Researcher: The target is a DUF4243 domain-containing protein from Burkholderiales: MTMQSVQQLDIFADSRDVMLRNDVLERLQRRDATAARTALERLAGDYPDDDTLAAMTMLVHELERATTAPFADHAALASARRHLEDEVVPAARRTLSAQTVHAWLAPCWRELSARAATLAFRGTDAENHAAPLWLLAGDWAAARDAVEGIESWWRIPAPLAWMTEARYRAAGLDTAWPLLAELAWLAPVRFAALLSALGDASLDTLRRRFDAAFPGTGEVDDYAWFPAWLLVVKPALAGQLGEARVQRDRAASRATALLGEILRREHEGDQHELVSLRQAFSRMHAGLFEAYMATRNVQHR

The starting design is an 83-residue minibinder: SKYDKFFKQMRFLIMLYQKHGKKKAAREQILARAKELAEEFNNPQLIGFYEFFKKHVLAKGDYDELMNAFDDFFISFYDDLNS

A model of the two together, with the target as the first chain:
């Protein structure tokens, strides 16, 4: 050990650039803006061509500009959000390990979210609102609270999607099923995007099964039927899906409610009106009705 | 905390591994310093990380995996310390 260090000049002395980079990284991880700036100036002074300087400078600047001042308007929020997305996030990915980058960025998102708290939701500019920023920050309770401030949020695709994600992240899939159903009915495109963003293994499996087996057009609007299809393949979800707010102007929502009622009557041995309920269901989606009937034939054996 | 020295210096050694780790002589110097560092603190968790580090470096393991493992250990160590 000691004899080995004497034998070689001195990867440690030849690596002052590594030492100075390490100093910057330590101060960035502590989020100490003044100390990080001082460390960055030493690195830049001694190694002005170091490849890490641009990204590290961006991160130090982000720490220096931290503020609690509310955004004056949606345009100010949009500008700050673009800067964080387009400049700070890539710099953090280049500078920090994969294990630490998300945790380092979370306070940045939290700052934007808190500063956006007084900006009203605008349907033509949905992304410039505190709720989706709270989701990026990982504060599911704050995201829920921000969505609850939007009048009739469950009728609007973007707020409904935000509440669905917040509930999933806070309490898991079982609690999110009613809102997932409502989102599928209201906004199949956002529903499909949310399934991808959640990364839930069970949902991914169900989505692949749906994509392969659902008797539809193959277009994204098929996802409106995902909740009804779930009742065919996983009838145990009937209770949770029954908690969803029915959307009477949407056939897929009415079909989900109807199939839930059919399954309940079958379970309880109640034959009253069952034939007419099945006939009504078949008129809503003939292919899905055939899939439902196939499950009845197997069970009668 | 006194353990800040361990983590700052261990991160430096991991970064030297990225820069010089293809050279056997450099890996030997890095491991010798890491051993001295781990022995200084006489803490079972820090010694355990040193043993992982040694094994990974001797196997010429991937830098990104090593740094990710270090950051995981750093986080869990300070979570335990602050409990």
């Amino acid at each position: 050990m000691t004899m080995q260090s004497v034998q070689q000049l001195d990867i440690f002395a030849d690596s002052r650039d590594v030492m100075l980079r390490n100093d910057v990284l330590e101060r960035l991880q502590r989020r100490d803006a003044t100390a990080a700036r001082t460390a960055l100036e030493r690195l830049a002074g001694d190694y002005p061509d170091d490849d890490t300087l641009a990204a590290m400078t961006m991160l130090v600047h982000e720490l220096e500009r931290a503020t609690t001042a509310p955004f004056a308007d949606h345009a100010a929020l949009a500008s700050a959000r673009r800067h964080l997305e387009d400049e700070v996030v890539p710099a953090a990915r280049r500078t920090l390990s994969a294990q630490t980058v998300h945790a380092w960025l979370a306070p940045c998102w939290r700052e934007l979210s808190a500063r956006a708290a007084t900006l009203a939701f605008r349907g033509t500019d949905a992304e410039n609102h505190a709720a989706p920023l709270w989701l990026l920050a990982g504060d599911w309770a704050a995201a829920r609270d921000a969505v609850e401030g939007i009048e009739s949020w469950w009728r609007i695709p973007a707020p409904l999607a935000w509440m669905t994600e917040a509930r999933y992240r806070a309490a898991g899939l079982d609690t999110a099923w009613p809102l997932l159903a409502e989102l599928a009915w209201l906004a199949p495109v956002r529903f499909a995007a949310l399934l991808s963003a959640l990364g839930d293994a069970s949902l991914d499996t169900l989505r692949r099964r749906f994509d392969a087996a659902f008797p539809g057009t193959g277009e994204v609007d098929d996802y409106a039927w995902f909740p009804a299809w779930l009742l065919v393949v996983k009838p145990a979800l009937a209770g949770q899906l029954g908690e969803a707010r029915v959307q009477r102007d949407r056939a897929a929502s009415r079909a989900t409610a109807l199939l839930g009622e059919i399954l309940r009557r079958e379970h309880e041995g109640d034959q009253h009106e069952l034939v007419s309920l099945r006939q009504a269901f078949s008129r809503m989606h003939a292919g899905l009705f055939e899939a439902y009937m196939a499950t009845r034939n197997v069970q009668h054996r | 905390s006194k353990y800040d020295k361990f983590f700052k210096q261990m991160r430096f050694l991991i970064m030297l591994y990225q820069k010089h780790g293809k050279k056997k002589a450099a890996r030997e110097q890095i491991l010798a310093r890491a051993k001295e560092l781990a022995e200084e603190f006489n803490n079972p968790q820090l010694i355990g990380f040193y043993e992982f580090f040694k094994k990974h470096v001797l196997a010429k393991g991937d830098y990104d995996e090593l740094m990710n493992a270090f950051d995981d250990f750093f986080i869990s160590f300070y979570d335990d310390l602050n409990s």

Where do they meet?

Modeller: The binder's first helix lies along a largely helical stretch of the target, from the hydrophobic Ile11, Phe12, Val18 and Met19 to the polar Asn22, Asp23, Glu26 and Gln29. Its second helix also reaches target Ile11 and Phe12, and its fourth meets target Ser97, Gln99 and Thr100. All structures and effects on binding here are computed estimates, not measurements.

Researcher: Call the best design so far the template. What happens to affinity when F12R+L16P is introduced?

Modeller: Predicted affinity falls sharply. Binder Phe12 and Leu16, in the first helix, cover target Phe12 and Val18, and the mutant has no reliable placement. A charge on a greasy patch and a helix-breaking proline could each be responsible.

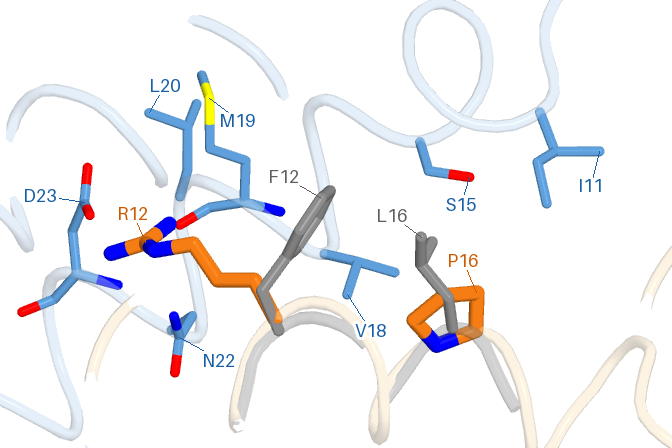
F12R+L16P laid onto the template's pose, with old side chains gray, new ones orange and target residues, including Val18 and Met19, blue. Here and below, any dashes link polar atoms that lie close in one sampled model; the text goes by what most predictions agree on, which may be fewer bonds.

Researcher: Tell me plainly whether D72E helps or harms binding.

Modeller: Neither, really, in the prediction, so the template stays. Both acids rest against target Gln99 from the fourth helix. Binder Asp71 also picks up contact with that glutamine, to no evident benefit.

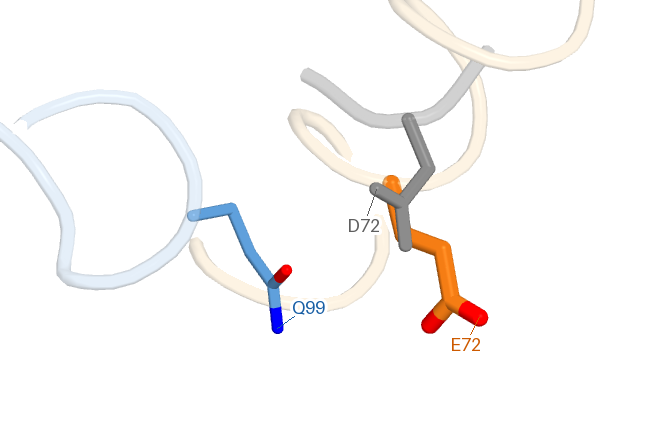
D72E beside target Gln99.

Researcher: Would M15N disrupt binding?

Modeller: Yes, predicted binding is badly disrupted. Binder Met15, in the first helix, nestles among target Val18, Arg21, Asn22 and Leu25. Short, polar asparagine probably cannot fill that space, and no convincing complex emerges.

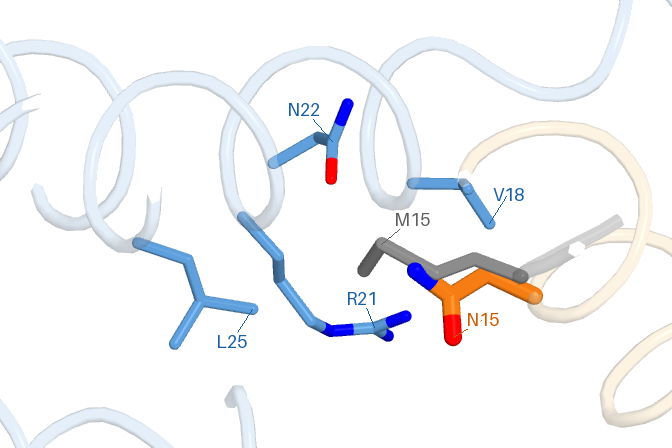
M15N among target Val18, Arg21, Asn22 and Leu25.

Researcher: Does the K60G mutant gain or lose affinity against the template?

Modeller: Neither; computed affinity is conserved, and the swap is dropped. This loop position makes no lasting target contact with either residue. Elsewhere, binder Asp4 loses its salt bridge to target Arg30, apparently at little cost.

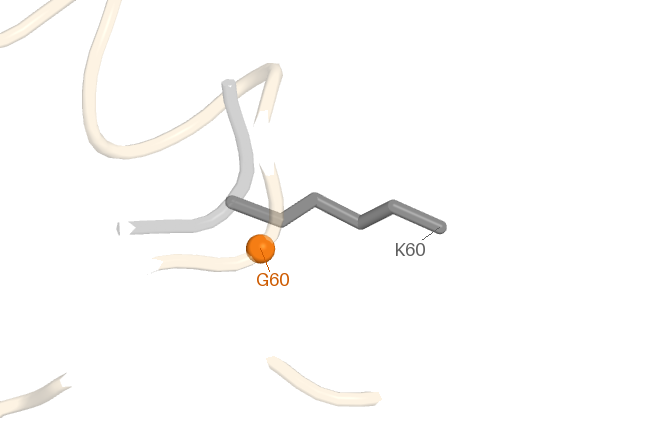
K60G, with no target residue near enough to draw.

Researcher: What happens to affinity with K8F?

Modeller: Predicted affinity rises, and this becomes the template. Binder Lys8, in the first helix, forms salt bridges with target Asp23 and Glu26 but sits near the target's like-charged Arg27. Phenylalanine keeps the backbone hydrogen bond to target Asn22 and lies against Asn22, Asp23 and Glu26. Binder Arg11 also gains a hydrogen bond to that asparagine and a salt bridge to that glutamate. The ring may improve packing while relieving repulsion.

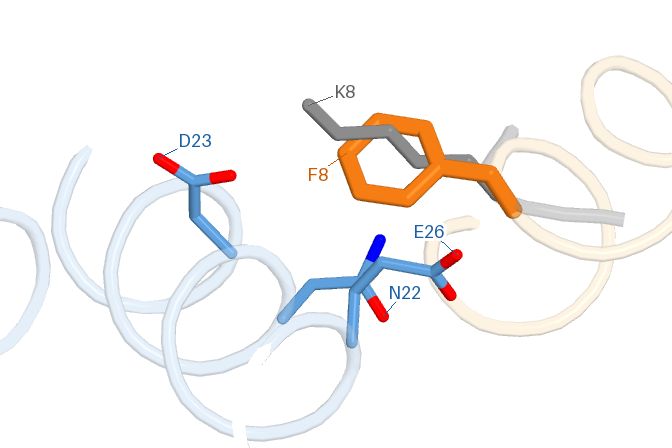
K8F beside target Asn22, Asp23 and Glu26.

Researcher: Does F8Q help or harm?

Modeller: It harms predicted binding greatly. Glutamine keeps the backbone bond, touches target Glu26 and hydrogen-bonds to Asp23, but loses the ring's packing against target Asn22 and Asp23. Broad coverage seems worth more than a hydrogen bond here, even on a polar surface.

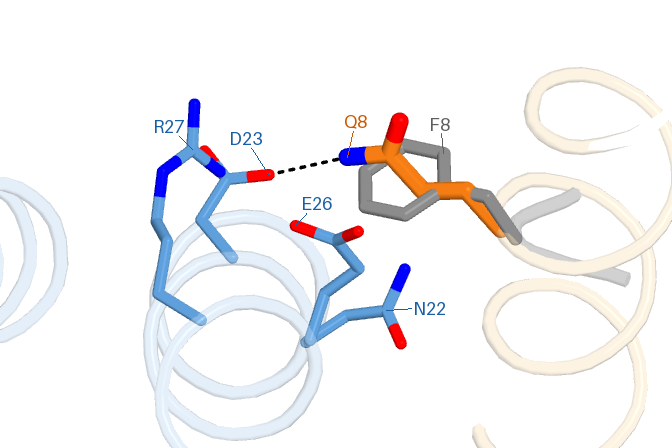
F8Q beside target Asn22, Asp23, Glu26 and Arg27.

Researcher: Would R11V+I75V disrupt binding?

Modeller: Yes, severely, by the prediction, which cannot place the mutant with confidence. Binder Arg11, in the first helix, bonds to target Asn22, Glu26 and Gln29, while binder Ile75, in the fourth, only grazes target Gln99. Losing arginine is the likelier cause, though this pair cannot separate the swaps.

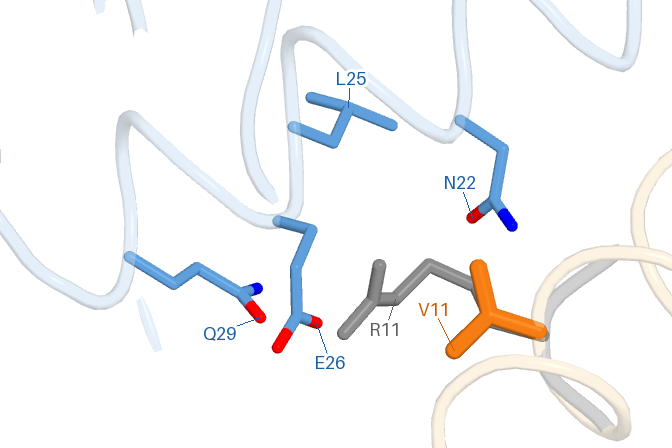
R11V laid onto the template's pose, beside target Asn22, Leu25, Glu26 and Gln29.

Researcher: Explain whether D72G+D79A gains or loses affinity.

Modeller: It gains predicted affinity, and both fourth-helix swaps join the template. Binder Asp72 leans on target Gln99, which glycine hardly reaches, while position 79 has no persistent contact either way. Binder Asn68 gains a hydrogen bond to the backbone of that glutamine. Less bulk or less negative charge might let the helix settle better, but neither swap earns the credit alone.

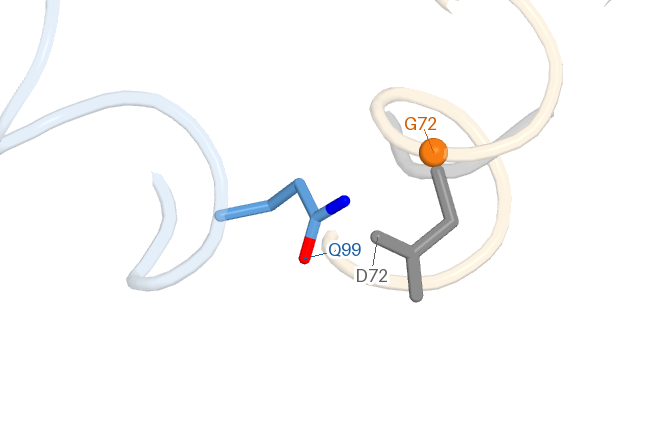
D72G beside target Gln99.

Researcher: What happens when D4F+I30F is introduced?

Modeller: Modelled affinity falls steeply. In the first helix, position 4 trades a salt bridge with target Arg30 for contact with Glu26. In the second, position 30 touches target Ile11 before and after. Meanwhile binder Arg11 loses its hydrogen bond to target Gln29, and binder Lys19 lets go of target Val18 and the Asp14 backbone. Either new ring could be nudging the first helix out of position.

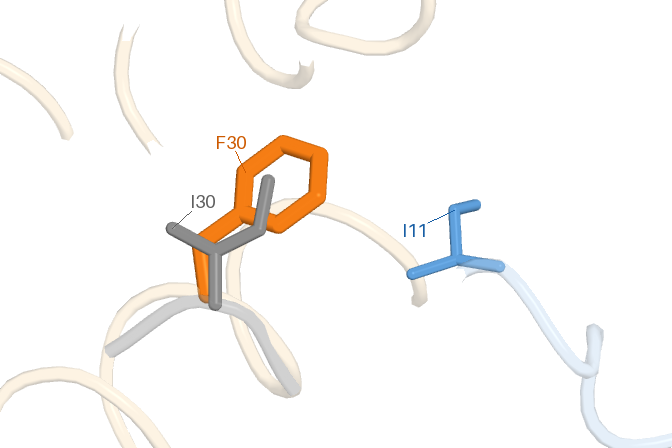
I30F beside target Ile11.

Researcher: Plainly, does K23N help or harm?

Modeller: Neither; predicted binding is about the same, and the template stands. Lysine and asparagine alike make no sustained target contact from this binder loop.

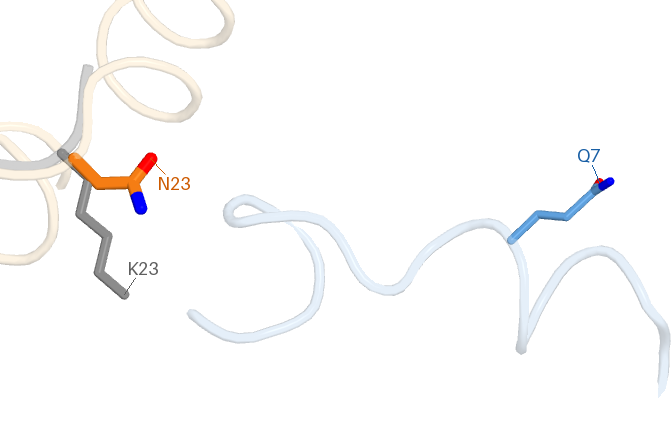
K23N with target Gln7.

Researcher: Would A59G+K60G disrupt binding?

Modeller: No, modelled binding looks undisturbed, though the swaps are not kept. These positions, where the binder's third helix runs into a loop, have no regular contact with the target before or after.

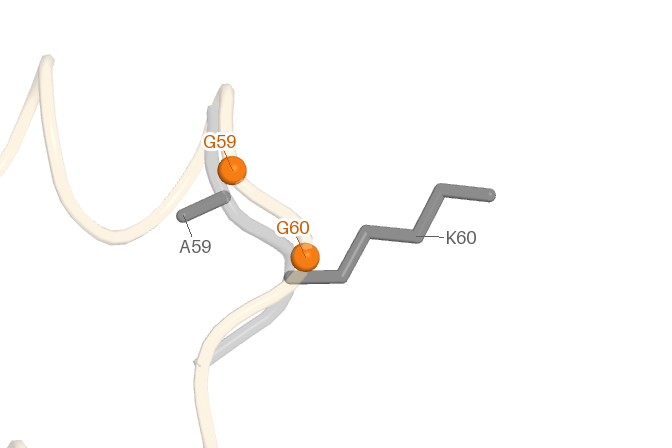
A59G+K60G, with no target residue near enough to draw.

Researcher: Does L16F gain or lose affinity?

Modeller: It loses a great deal of predicted affinity. Binder Leu16 fits against target Phe12 and Val18; the ring instead meets target Ile11, Phe12 and Ser15. Binder His20 and Ile30 lose their hold on target Ile11, and binder Lys19 loses its bond to the target's Asp14 backbone. The larger side chain probably crowds its neighbours, so hydrophobicity alone seems insufficient.

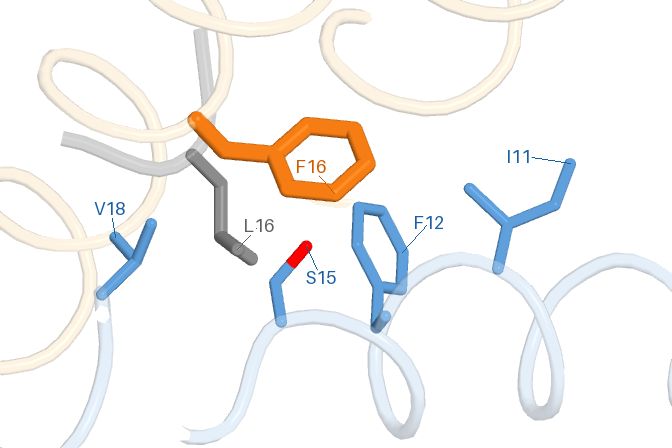
L16F among target Ile11, Phe12, Ser15 and Val18.

Researcher: What does R11K do to affinity?

Modeller: Expected affinity falls sharply. In the template, Arg11 lies against target Asn22 and Leu25, pairs with Glu26 and hydrogen-bonds to Gln29. Lysine keeps the charge, yet yields no dependable bound arrangement. It presumably lacks the reach and spread of hydrogen-bond donors that arginine's flat tip provides.

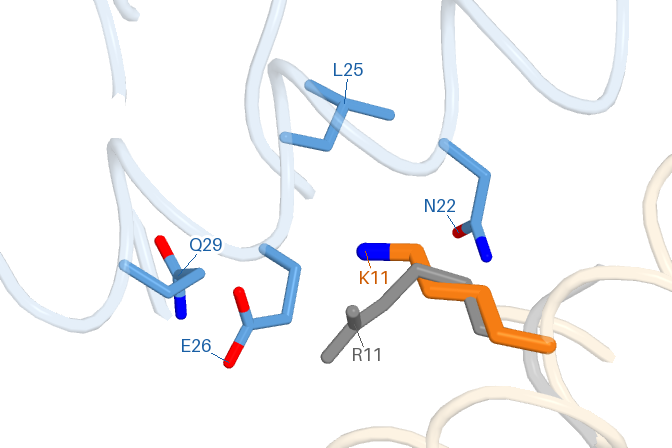
R11K beside target Asn22, Leu25, Glu26 and Gln29.

Researcher: Tell me whether R11V alone helps or harms.

Modeller: It harms predicted binding severely, again leaving the placement uncertain. Valine's short side chain can supply neither the salt bridge to target Glu26 nor the hydrogen bond to Gln29. This swap therefore does heavy damage without I75V.

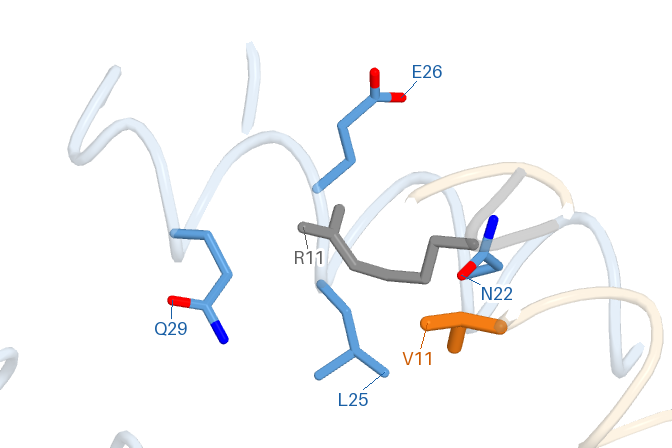
R11V beside target Asn22, Leu25, Glu26 and Gln29.

Researcher: Would F74R disrupt binding?

Modeller: No, it enhances predicted binding and enters the template. Binder Phe74, in the fourth helix, has no consistent target contact, and arginine only brushes target Gln29 and Thr100. Binder Lys19 also slips off target Val18. These contacts do not explain the gain.

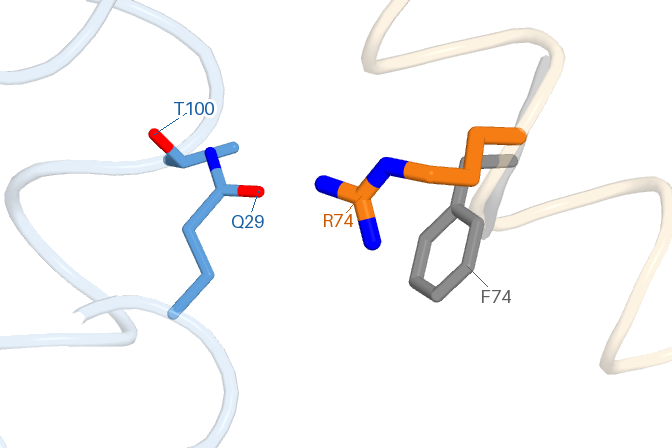
F74R near target Gln29 and Thr100.

Researcher: Explain whether R11T gains or loses affinity against that template.

Modeller: It loses heavily in computed affinity. Threonine still touches target Asn22 but gives up the hydrogen bonds to Asn22 and Gln29, the Glu26 salt bridge and the Leu25 contact. Binder Met15 also loses target Leu25, and binder Lys19 its bond to the target's Asp14 backbone. Threonine is polar but seemingly too short.

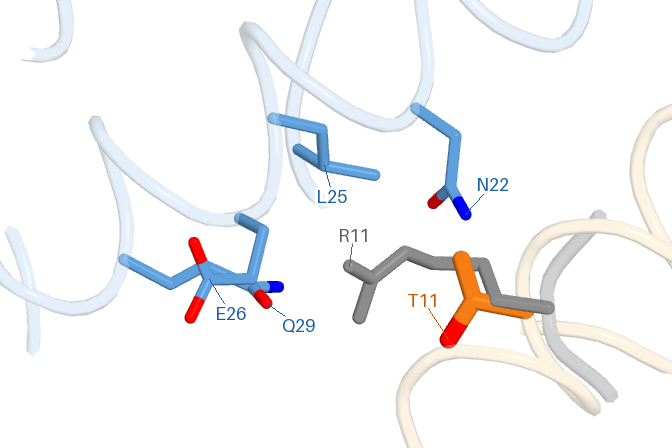
R11T beside target Asn22, Leu25, Glu26 and Gln29.

Researcher: Which design comes out best overall?

Modeller: The one carrying K8F+D72G+F74R+D79A, which has a confidently modelled interface and is predicted to bind far better than the start: SKYDKFFFQMRFLIMLYQKHGKKKAAREQILARAKELAEEFNNPQLIGFYEFFKKHVLAKGDYDELMNAFDGFRISFYADLNS

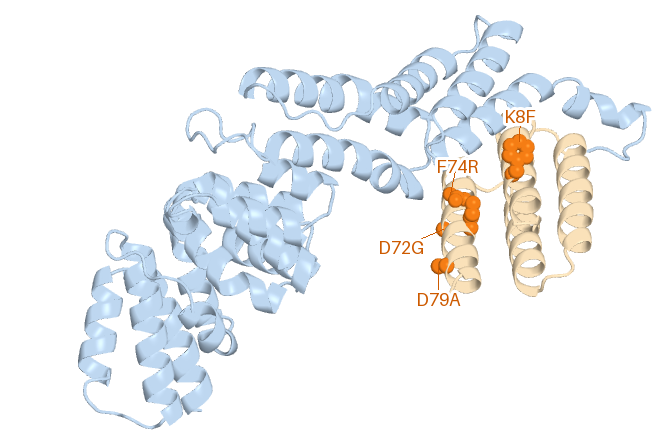
The whole final complex, target pale blue and binder pale orange, with side chains that differ from the start as orange spheres.

Researcher: What does this target want from a binder?

Modeller: The predictions favor an interface carried by the binder's first helix. Position 8 does best with phenylalanine spread over target Asn22, Asp23 and Glu26. Position 11 wants arginine linking target Asn22, Glu26 and Gln29. Binder Phe12, Met15 and Leu16 give hydrophobic cover around target Val18, although position 12 is never changed alone. Binder Lys19 pairs with target Asp14 and Asp17, while binder His20 and the second helix gather around target Ile11.

In the fourth helix, binder Asn68 and Asp71 hydrogen-bond to the target's Ser97 to Gln99 stretch, and the predictions favor binder Arg74, along with Gly72 and Ala79 as a pair. The loop swaps make little difference. The predictions argue against glutamine at 8, lysine, valine or threonine at 11, asparagine at 15 and phenylalanine at 16, and against combining arginine at 12 with proline at 16, or phenylalanines at 4 and 30.